Antibody variants against large ribosomal subunit protein uL22

Target, uL22: MMEVTAKLRGAAISAQKARLVADLIRGKSVAHALNILNFSNKKAAVLVKKALESAIANAEHNNSLDVDDLKVSTIYVDEGMSLKRIMPRAKGRADRITKRTCHITVKVGV

Starting antibody Fv: VH: QVQLVQSGAEVKKPGASVKVSCKASGYGSTSRDVHWVRQAPGQGLEWMGYINLKSGYIKYNEKFRGKATMTSDTSASTAYMELSSLRSDDTAVYYCARKLKGSLAFNYWGQGTTVTVSS VL: DIVMTQSPSTLSASVGDRVTITCKASQDINDKLAWYQQKPGKAPKLLISDATTLQSGVPSRFSGSGSGTEFTLTISSLQPDDFATYFCQQLWSYPDTFGQGTKLEIK

The two are predicted to dock like this:
Amino acid sequence: MMEVTAKLRGAAISAQKARLVADLIRGKSVAHALNILNFSNKKAAVLVKKALESAIANAEHNNSLDVDDLKVSTIYVDEGMSLKRIMPRAKGRADRITKRTCHITVKVGV
Amino acid sequence: QVQLVQSGAEVKKPGASVKVSCKASGYGSTSRDVHWVRQAPGQGLEWMGYINLKSGYIKYNEKFRGKATMTSDTSASTAYMELSSLRSDDTAVYYCARKLKGSLAFNYWGQGTTVTVSS
Amino acid sequence: DIVMTQSPSTLSASVGDRVTITCKASQDINDKLAWYQQKPGKAPKLLISDATTLQSGVPSRFSGSGSGTEFTLTISSLQPDDFATYFCQQLWSYPDTFGQGTKLEIK
Repeated sequence: MMEVTAKLRGAAISAQKARLVADLIRGKSVAHALNILNFSNKKAAVLVKKALESAIANAEHNNSLDVDDLKVSTIYVDEGMSLKRIMPRAKGRADRITKRTCHITVKVGV
Repeated sequence: QVQLVQSGAEVKKPGASVKVSCKASGYGSTSRDVHWVRQAPGQGLEWMGYINLKSGYIKYNEKFRGKATMTSDTSASTAYMELSSLRSDDTAVYYCARKLKGSLAFNYWGQGTTVTVSS
Repeated sequence: DIVMTQSPSTLSASVGDRVTITCKASQDINDKLAWYQQKPGKAPKLLISDATTLQSGVPSRFSGSGSGTEFTLTISSLQPDDFATYFCQQLWSYPDTFGQGTKLEIK
């Protein structure tokens, strides 16, 4: 089975949130997956869509595959780096925030 | 017997819009992607993007995002491209093109639609 | 974006001549290159795909060669029907890009 991969590294969302969206599209046709992502109001859907579109482009140019024939054969999310940052606030205060990231891997195939 | 038949020539004033059509017909050895390519007078070719006639998926060349809007009517096997806020440098011939399945090159071309933008 | 540079821009030749048109890519595109012929007022016609594959109905006097960054279209014995403009196109990555064209004129 031929699969074509794309990975979005360091996506600015937690792996948990990204996995919820990834689970919605696993095993679906690319057309159906894009429809799900386009109608989702979640931030993660934008990032998952970006990864999916990269996989589609790779399939088209590297393997001459038609978008009509593609399915999301594999999708998974790994935890990335977390960064702790200080956000300045009014009246001399500062908040400590944790910015989580993840890596989204999408494979498409016929 | 694959054919791409485009709408006729258009003369527009700056600031107007135009919608070019491309009717695809023929047997299913071709990709359902309809690509758009422009050619300014005496100039080379520029790929603008494609729309898939089955799924409606669109890939734009980022240079033309916002200028061009691609749509389709799947039941009529017709792709459309609308050009907005026309300027004189949008004067060109606009082609649609299709590939054979498994090919990266454009095997089939429409006859072209000349869009002239003049004040 | 991958820049495609053709040379020469204009080529004057006589019927029967062997002509060569070159196309250089700004990066390695493997064999993902197509050649097109365009006559005035007409749509481009695909001649060669994947750098070397002659399309059905294209005369055998046309041939393509090259890989990586340098590509050549050769017409072995020029005919009157061959006076046209020729374009290369890379198909390696989006956006697909074309060379600026080579106009082949009668001497």

The site spans helical target residues A31, L34, E53, I56, A57, E60 to N62 and V67 to D69, plus loop residues S64 and D66. Binder residues are marked HC (heavy chain) or LC (light chain) and numbered sequentially along each chain; unmarked residues are the target's. All structures and binding outcomes here are computer predictions rather than measurements. Each round mutates the baseline, the best design so far, and is compared with it.

1. Problem: Is predicted binding preserved, improved or reduced following HC S55N? Solution: Greatly improved, and this becomes the baseline. In CDR-H2, serine only grazes A31, V67 and D68, whereas the longer asparagine rests against A31 and D68, probably filling the space better. HC N52 also settles against D68, HC K101 gains a salt bridge to D66, and HC D33 loses its like-charge approach to D66. The HC S31 hydrogen bond to D66 and HC R32 salt bridge to D68 disappear.

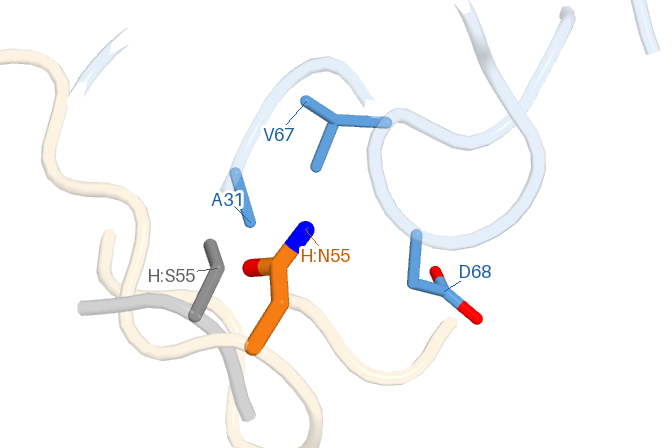
HC S55N beside A31, V67 and D68, with the old side chain gray, the new one orange and target residues blue. Throughout, dashed lines are the polar contacts of just the one model drawn; only those that persist from model to model count as bonds in the text.

2. Problem: Does HC G102P + LC Y94W weaken the modelled interaction? Solution: Yes, severely. In the baseline, the CDR-H3 glycine backbone hydrogen-bonds to S64, while the CDR-L3 tyrosine lies against A57, E60 and H61 and hydrogen-bonds to E60. The variant cannot be placed reliably. Proline restricts the backbone and tryptophan lacks the hydroxyl, so either could be responsible.

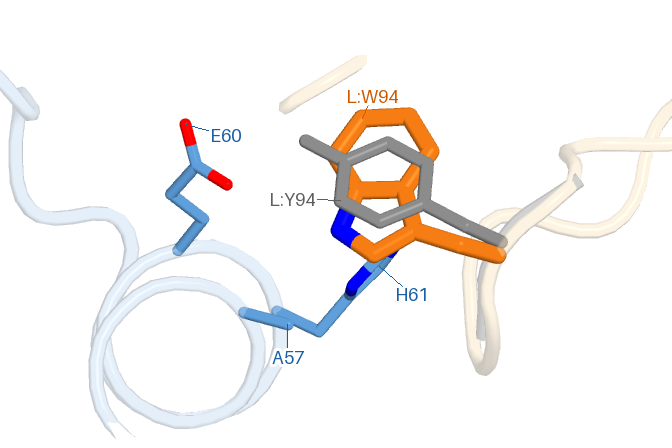
LC Y94W, overlaid on the baseline pose, with A57, E60 and H61.

3. Problem: Rate HC Y57M as positive, negative or null for predicted affinity. Solution: Strongly negative, most likely. The CDR-H2 tyrosine covers hydrophobic L34, I56 and V67. Methionine keeps these and adds V30 and A31, while HC K101 gains packing against D66. The contacts alone do not explain the loss; a rigid ring may suit this patch better than a flexible chain.

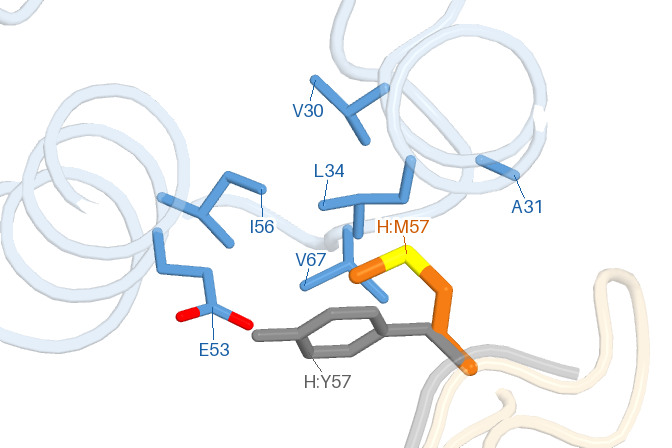
HC Y57M with V30, A31, L34, E53, I56 and V67.

4. Problem: Pick the word for the expected binding of HC N52Y + HC L104N: stronger or weaker? Solution: Much weaker. The baseline's CDR-H2 asparagine sits against V67 and D68 and hydrogen-bonds to D68, and its CDR-H3 leucine leans on H61. No dependable pose emerges for the variant. Added bulk at HC 52, lost hydrophobicity at HC 104, or both may be the cause.

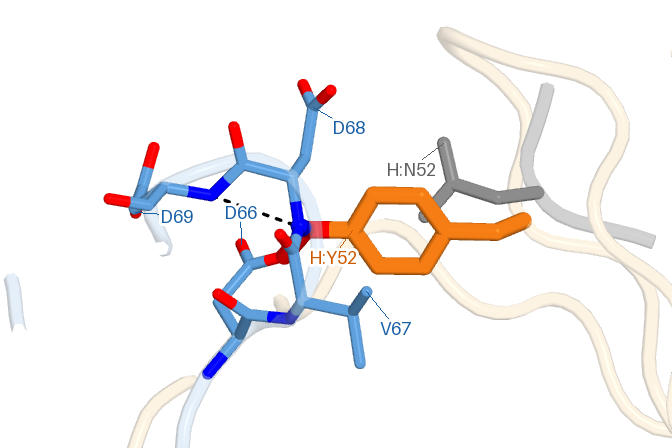
HC N52Y with D66, V67, D68 and D69.

5. Problem: Following HC F106M + LC W92R, is computed binding preserved, improved or reduced? Solution: Improved, and both mutations join the baseline. Neither residue at HC 106, in CDR-H3, steadily contacts the target. In CDR-L3, tryptophan brushes H61, and arginine brushes H61 and N62. A positive charge may suit this acidic site, but such light contacts explain little, and neither mutation can be credited alone.

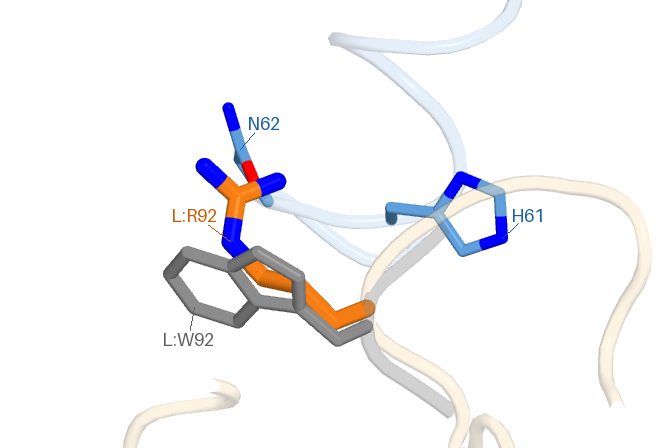
LC W92R with H61 and N62.

6. Problem: Does HC S103R weaken the interaction? Solution: No, the predicted interaction is essentially unaffected, and the baseline stays. Both side chains only skim S64 from CDR-H3, which suggests that the added charge finds no partner.

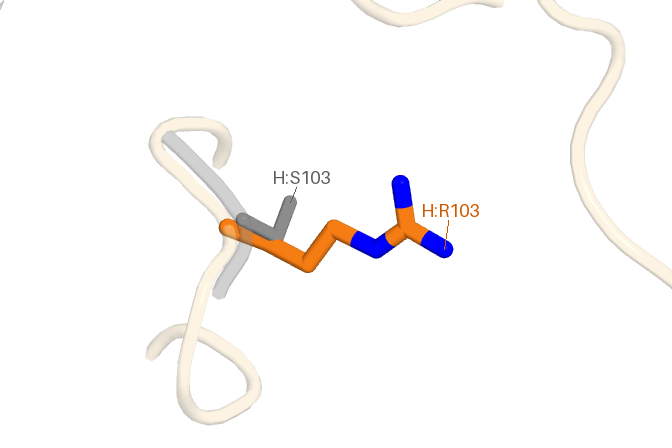
Close-up of HC S103R.

7. Problem: Rate LC K32N as positive, negative or null for affinity. Solution: Strongly negative, by prediction. The CDR-L1 lysine lightly touches H61 and N62, and asparagine retains only the touch on H61. That small difference does not account for the drop, though losing a positive charge near an acidic surface might contribute.

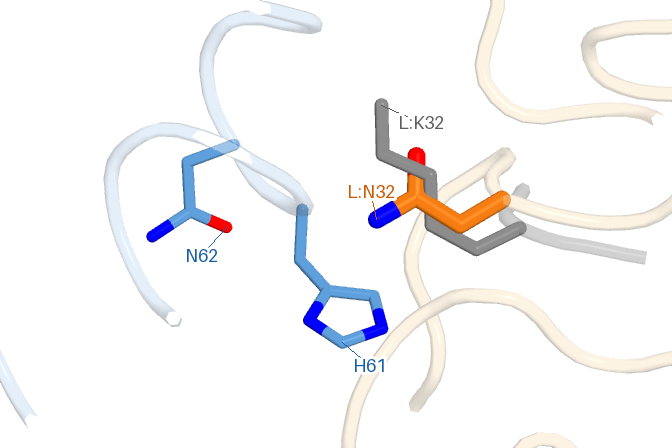
LC K32N with H61 and N62.

8. Problem: Is the modelled binding of HC N52K + HC Y57R stronger or weaker? Solution: Far weaker. These CDR-H2 mutations replace both the asparagine that hydrogen-bonds to D68 and the ring covering L34, I56 and V67, and the variant's placement is uncertain. Long, charged side chains probably fit this partly hydrophobic surface poorly, although their effects cannot be separated.

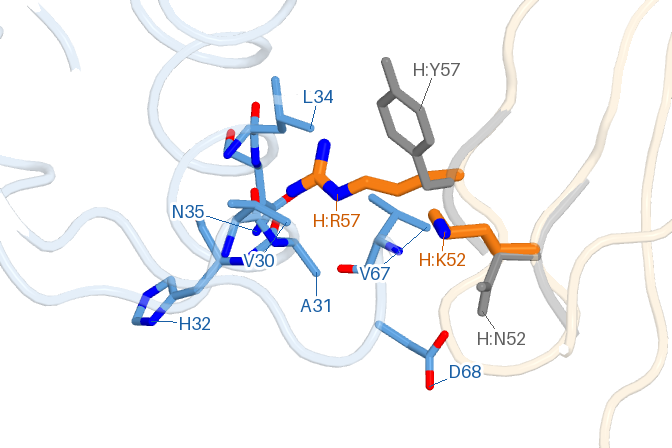
HC N52K + HC Y57R, overlaid on the baseline pose, with target residues including A31, L34, V67 and D68.

9. Problem: Is predicted binding preserved, improved or reduced following HC Y57F? Solution: Reduced. Phenylalanine meets L34, I56 and V67 just as tyrosine does, so the contacts leave the loss unexplained. Only the hydroxyl is removed, which implies that it contributes alongside the ring.

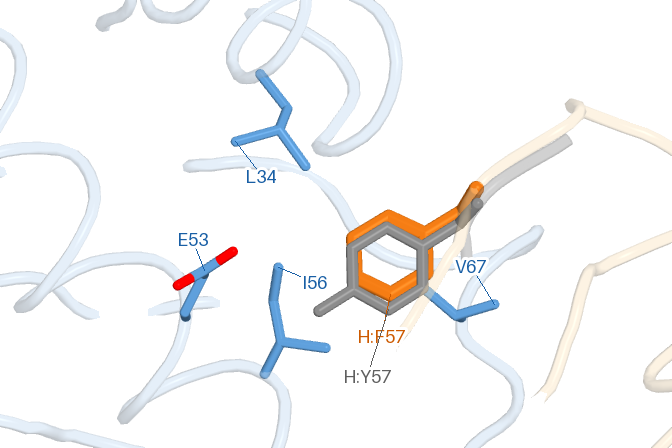
HC Y57F with L34, E53, I56 and V67.

10. Problem: Does HC S103T + HC L104D weaken the computed interaction? Solution: Yes, it does. In CDR-H3, threonine loses serine's faint contact with S64, and leucine's packing against H61 gives way to aspartate's glancing contacts with E60, H61 and S64. A carboxylate near E60 is plausibly repelled, but the threonine may share the blame.

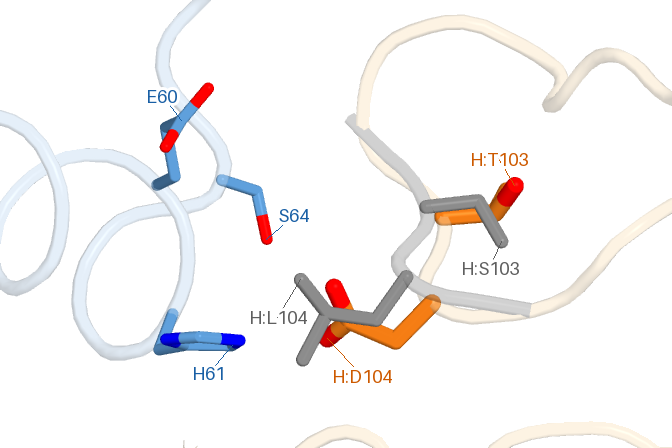
HC S103T + HC L104D with E60, H61 and S64.

11. Problem: Rate HC N55I as positive, negative or null for expected affinity. Solution: Positive, most likely, and it enters the baseline. Isoleucine keeps asparagine's packing against A31 and D68 and adds V67, so a branched hydrocarbon seems to suit these partly nonpolar surroundings. HC Y57 gains a hydrogen bond to E53, although HC D33 again approaches the like-charged D66.

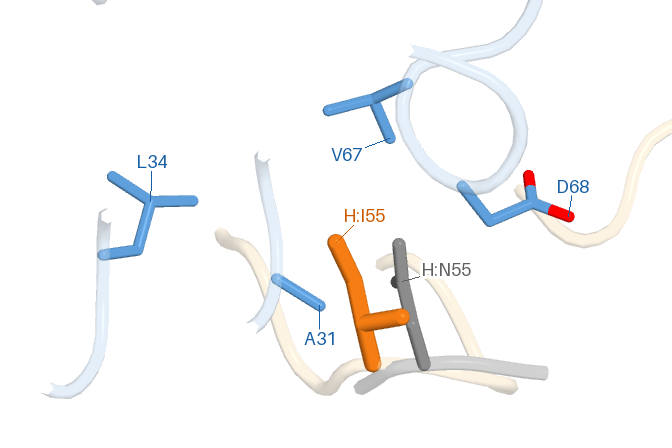
HC N55I with A31, L34, V67 and D68.

12. Problem: Pick the word for the predicted binding of HC L104T: stronger or weaker? Solution: Neither; about equal, so leucine stays. In this baseline it presses on H61 and S64, whereas the smaller threonine just grazes E60, H61 and S64. A new backbone hydrogen bond between LC R92 and H61 may offset the looser fit.

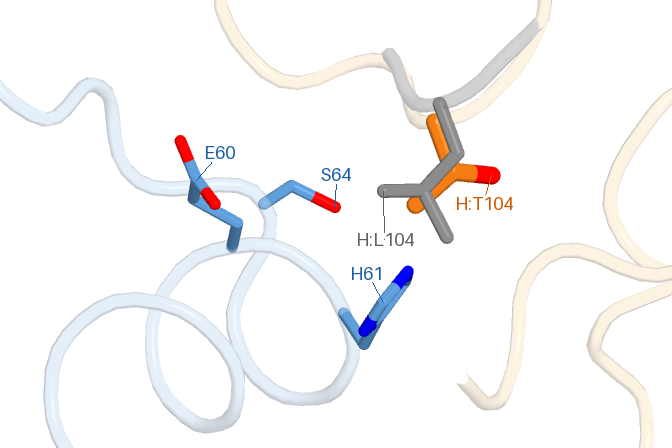
HC L104T with E60, H61 and S64.

13. Problem: Is modelled binding preserved, improved or reduced following HC R32N? Solution: Preserved, and the baseline is unchanged. Both CDR-H1 side chains lie against D68, and asparagine adds a hydrogen bond to it. Meanwhile HC Y57 loses its packing against I56, so the changes may cancel.

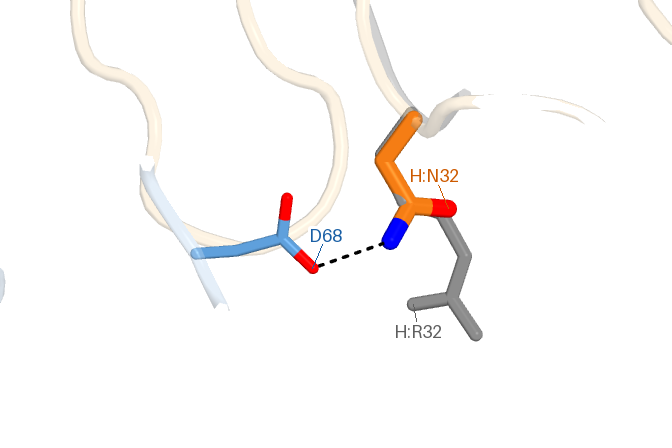
HC R32N with D68.

14. Problem: Does HC S31T weaken the interaction? Solution: No, the computed interaction is much the same, and the mutation is not kept. In CDR-H1, threonine sits against D66, which serine scarcely reaches. The like-charge approach of HC D33 to D66 disappears, but so does the HC K101 salt bridge to D69, perhaps an even trade.

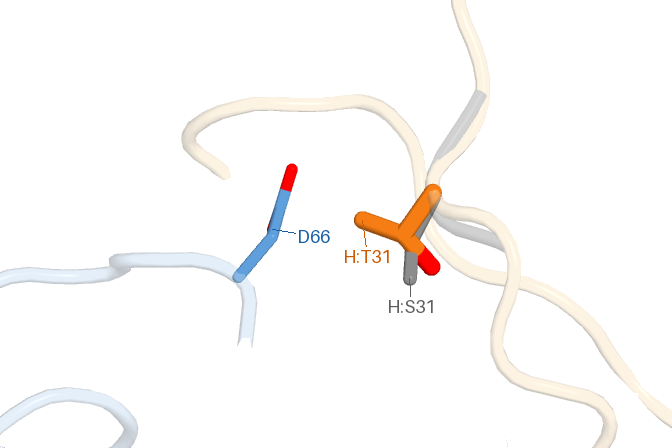
HC S31T with D66.

15. Problem: Rate LC S93N as positive, negative or null for predicted affinity. Solution: Null, most likely, so serine remains. Either CDR-L3 side chain makes only marginal contact with H61. A backbone hydrogen bond forms between LC R92 and H61, with no evident net benefit.

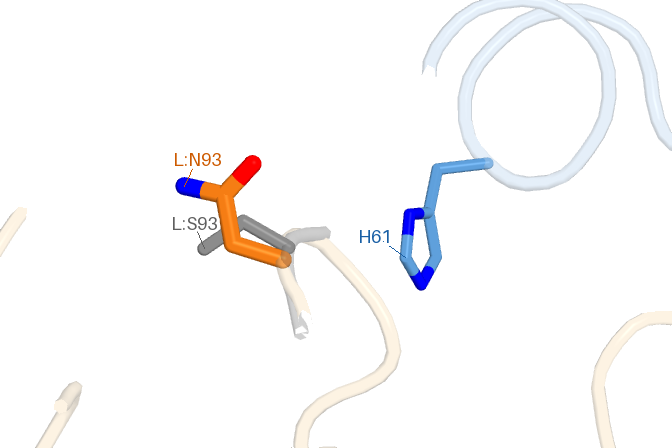
LC S93N with H61.

16. Problem: Is the expected binding of HC N52W + LC R92T stronger or weaker? Solution: Much weaker. Tryptophan keeps the V67 and D68 contacts, hydrogen bond included, and reaches V30 and A31, while HC R32 gains a salt bridge to D68. However, packing is lost between HC K54 and D68 and between HC I55 and V67, even as HC D33 leaves the like-charged D66. Threonine merely brushes H61 and N62, giving up the hydrogen bond that arginine makes to N62 in this baseline. Crowding in CDR-H2, that lost bond, or both may be responsible.

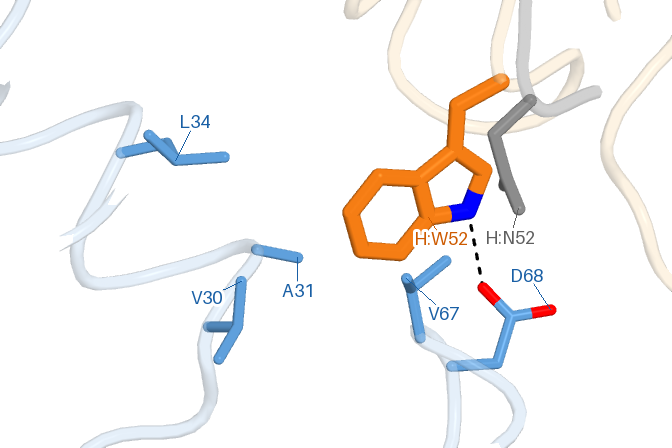
HC N52W with V30, A31, L34, V67 and D68.

The best design overall carries HC S55I + HC F106M + LC W92R. It is predicted to bind far better than the start, with a confidently modelled interface.

Final Fv: VH: QVQLVQSGAEVKKPGASVKVSCKASGYGSTSRDVHWVRQAPGQGLEWMGYINLKIGYIKYNEKFRGKATMTSDTSASTAYMELSSLRSDDTAVYYCARKLKGSLAMNYWGQGTTVTVSS VL: DIVMTQSPSTLSASVGDRVTITCKASQDINDKLAWYQQKPGKAPKLLISDATTLQSGVPSRFSGSGSGTEFTLTISSLQPDDFATYFCQQLRSYPDTFGQGTKLEIK

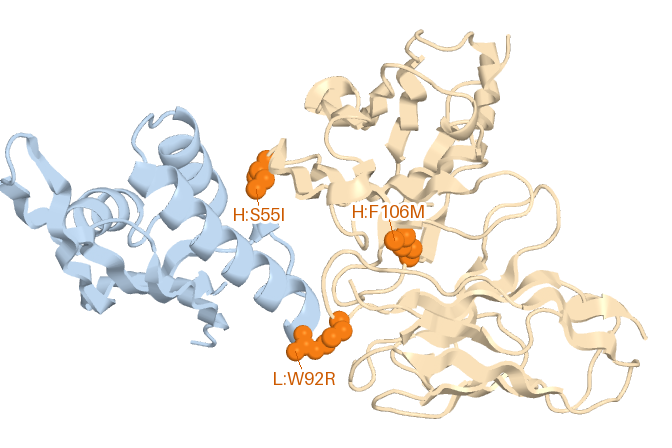
The whole final complex, with the target pale blue, the binder pale orange and side chains that differ from the start as orange spheres.

Against this target, the predictions favor a CDR-H2 that covers the hydrophobic patch of A31, L34, I56 and V67. Isoleucine is the best residue tried at HC 55. Tyrosine is preferred at HC 57, where its ring packs and it can hydrogen-bond to E53. A compact asparagine at HC 52 bonds to D68; every larger replacement fares badly, though always alongside another mutation.

Around E60 to N62, the favored design offers hydrogen bonds from HC Y50 and LC Y94 to E60, LC D96 to H61, and LC R92 to N62. It keeps lysine at LC 32, and HC K101 pairs with D66 and D69. Leucine or threonine serves at HC 104, and HC 31, HC 32, HC 103 and LC 93 tolerate the single mutations tried.

The predictions argue against removing the ring or hydroxyl at HC 57 and against exchanging LC K32 for asparagine. Less certainly, because the evidence comes from paired mutations, they disfavor bulk at HC 52, an acid at HC 104, proline at HC 102 and tryptophan at LC 94.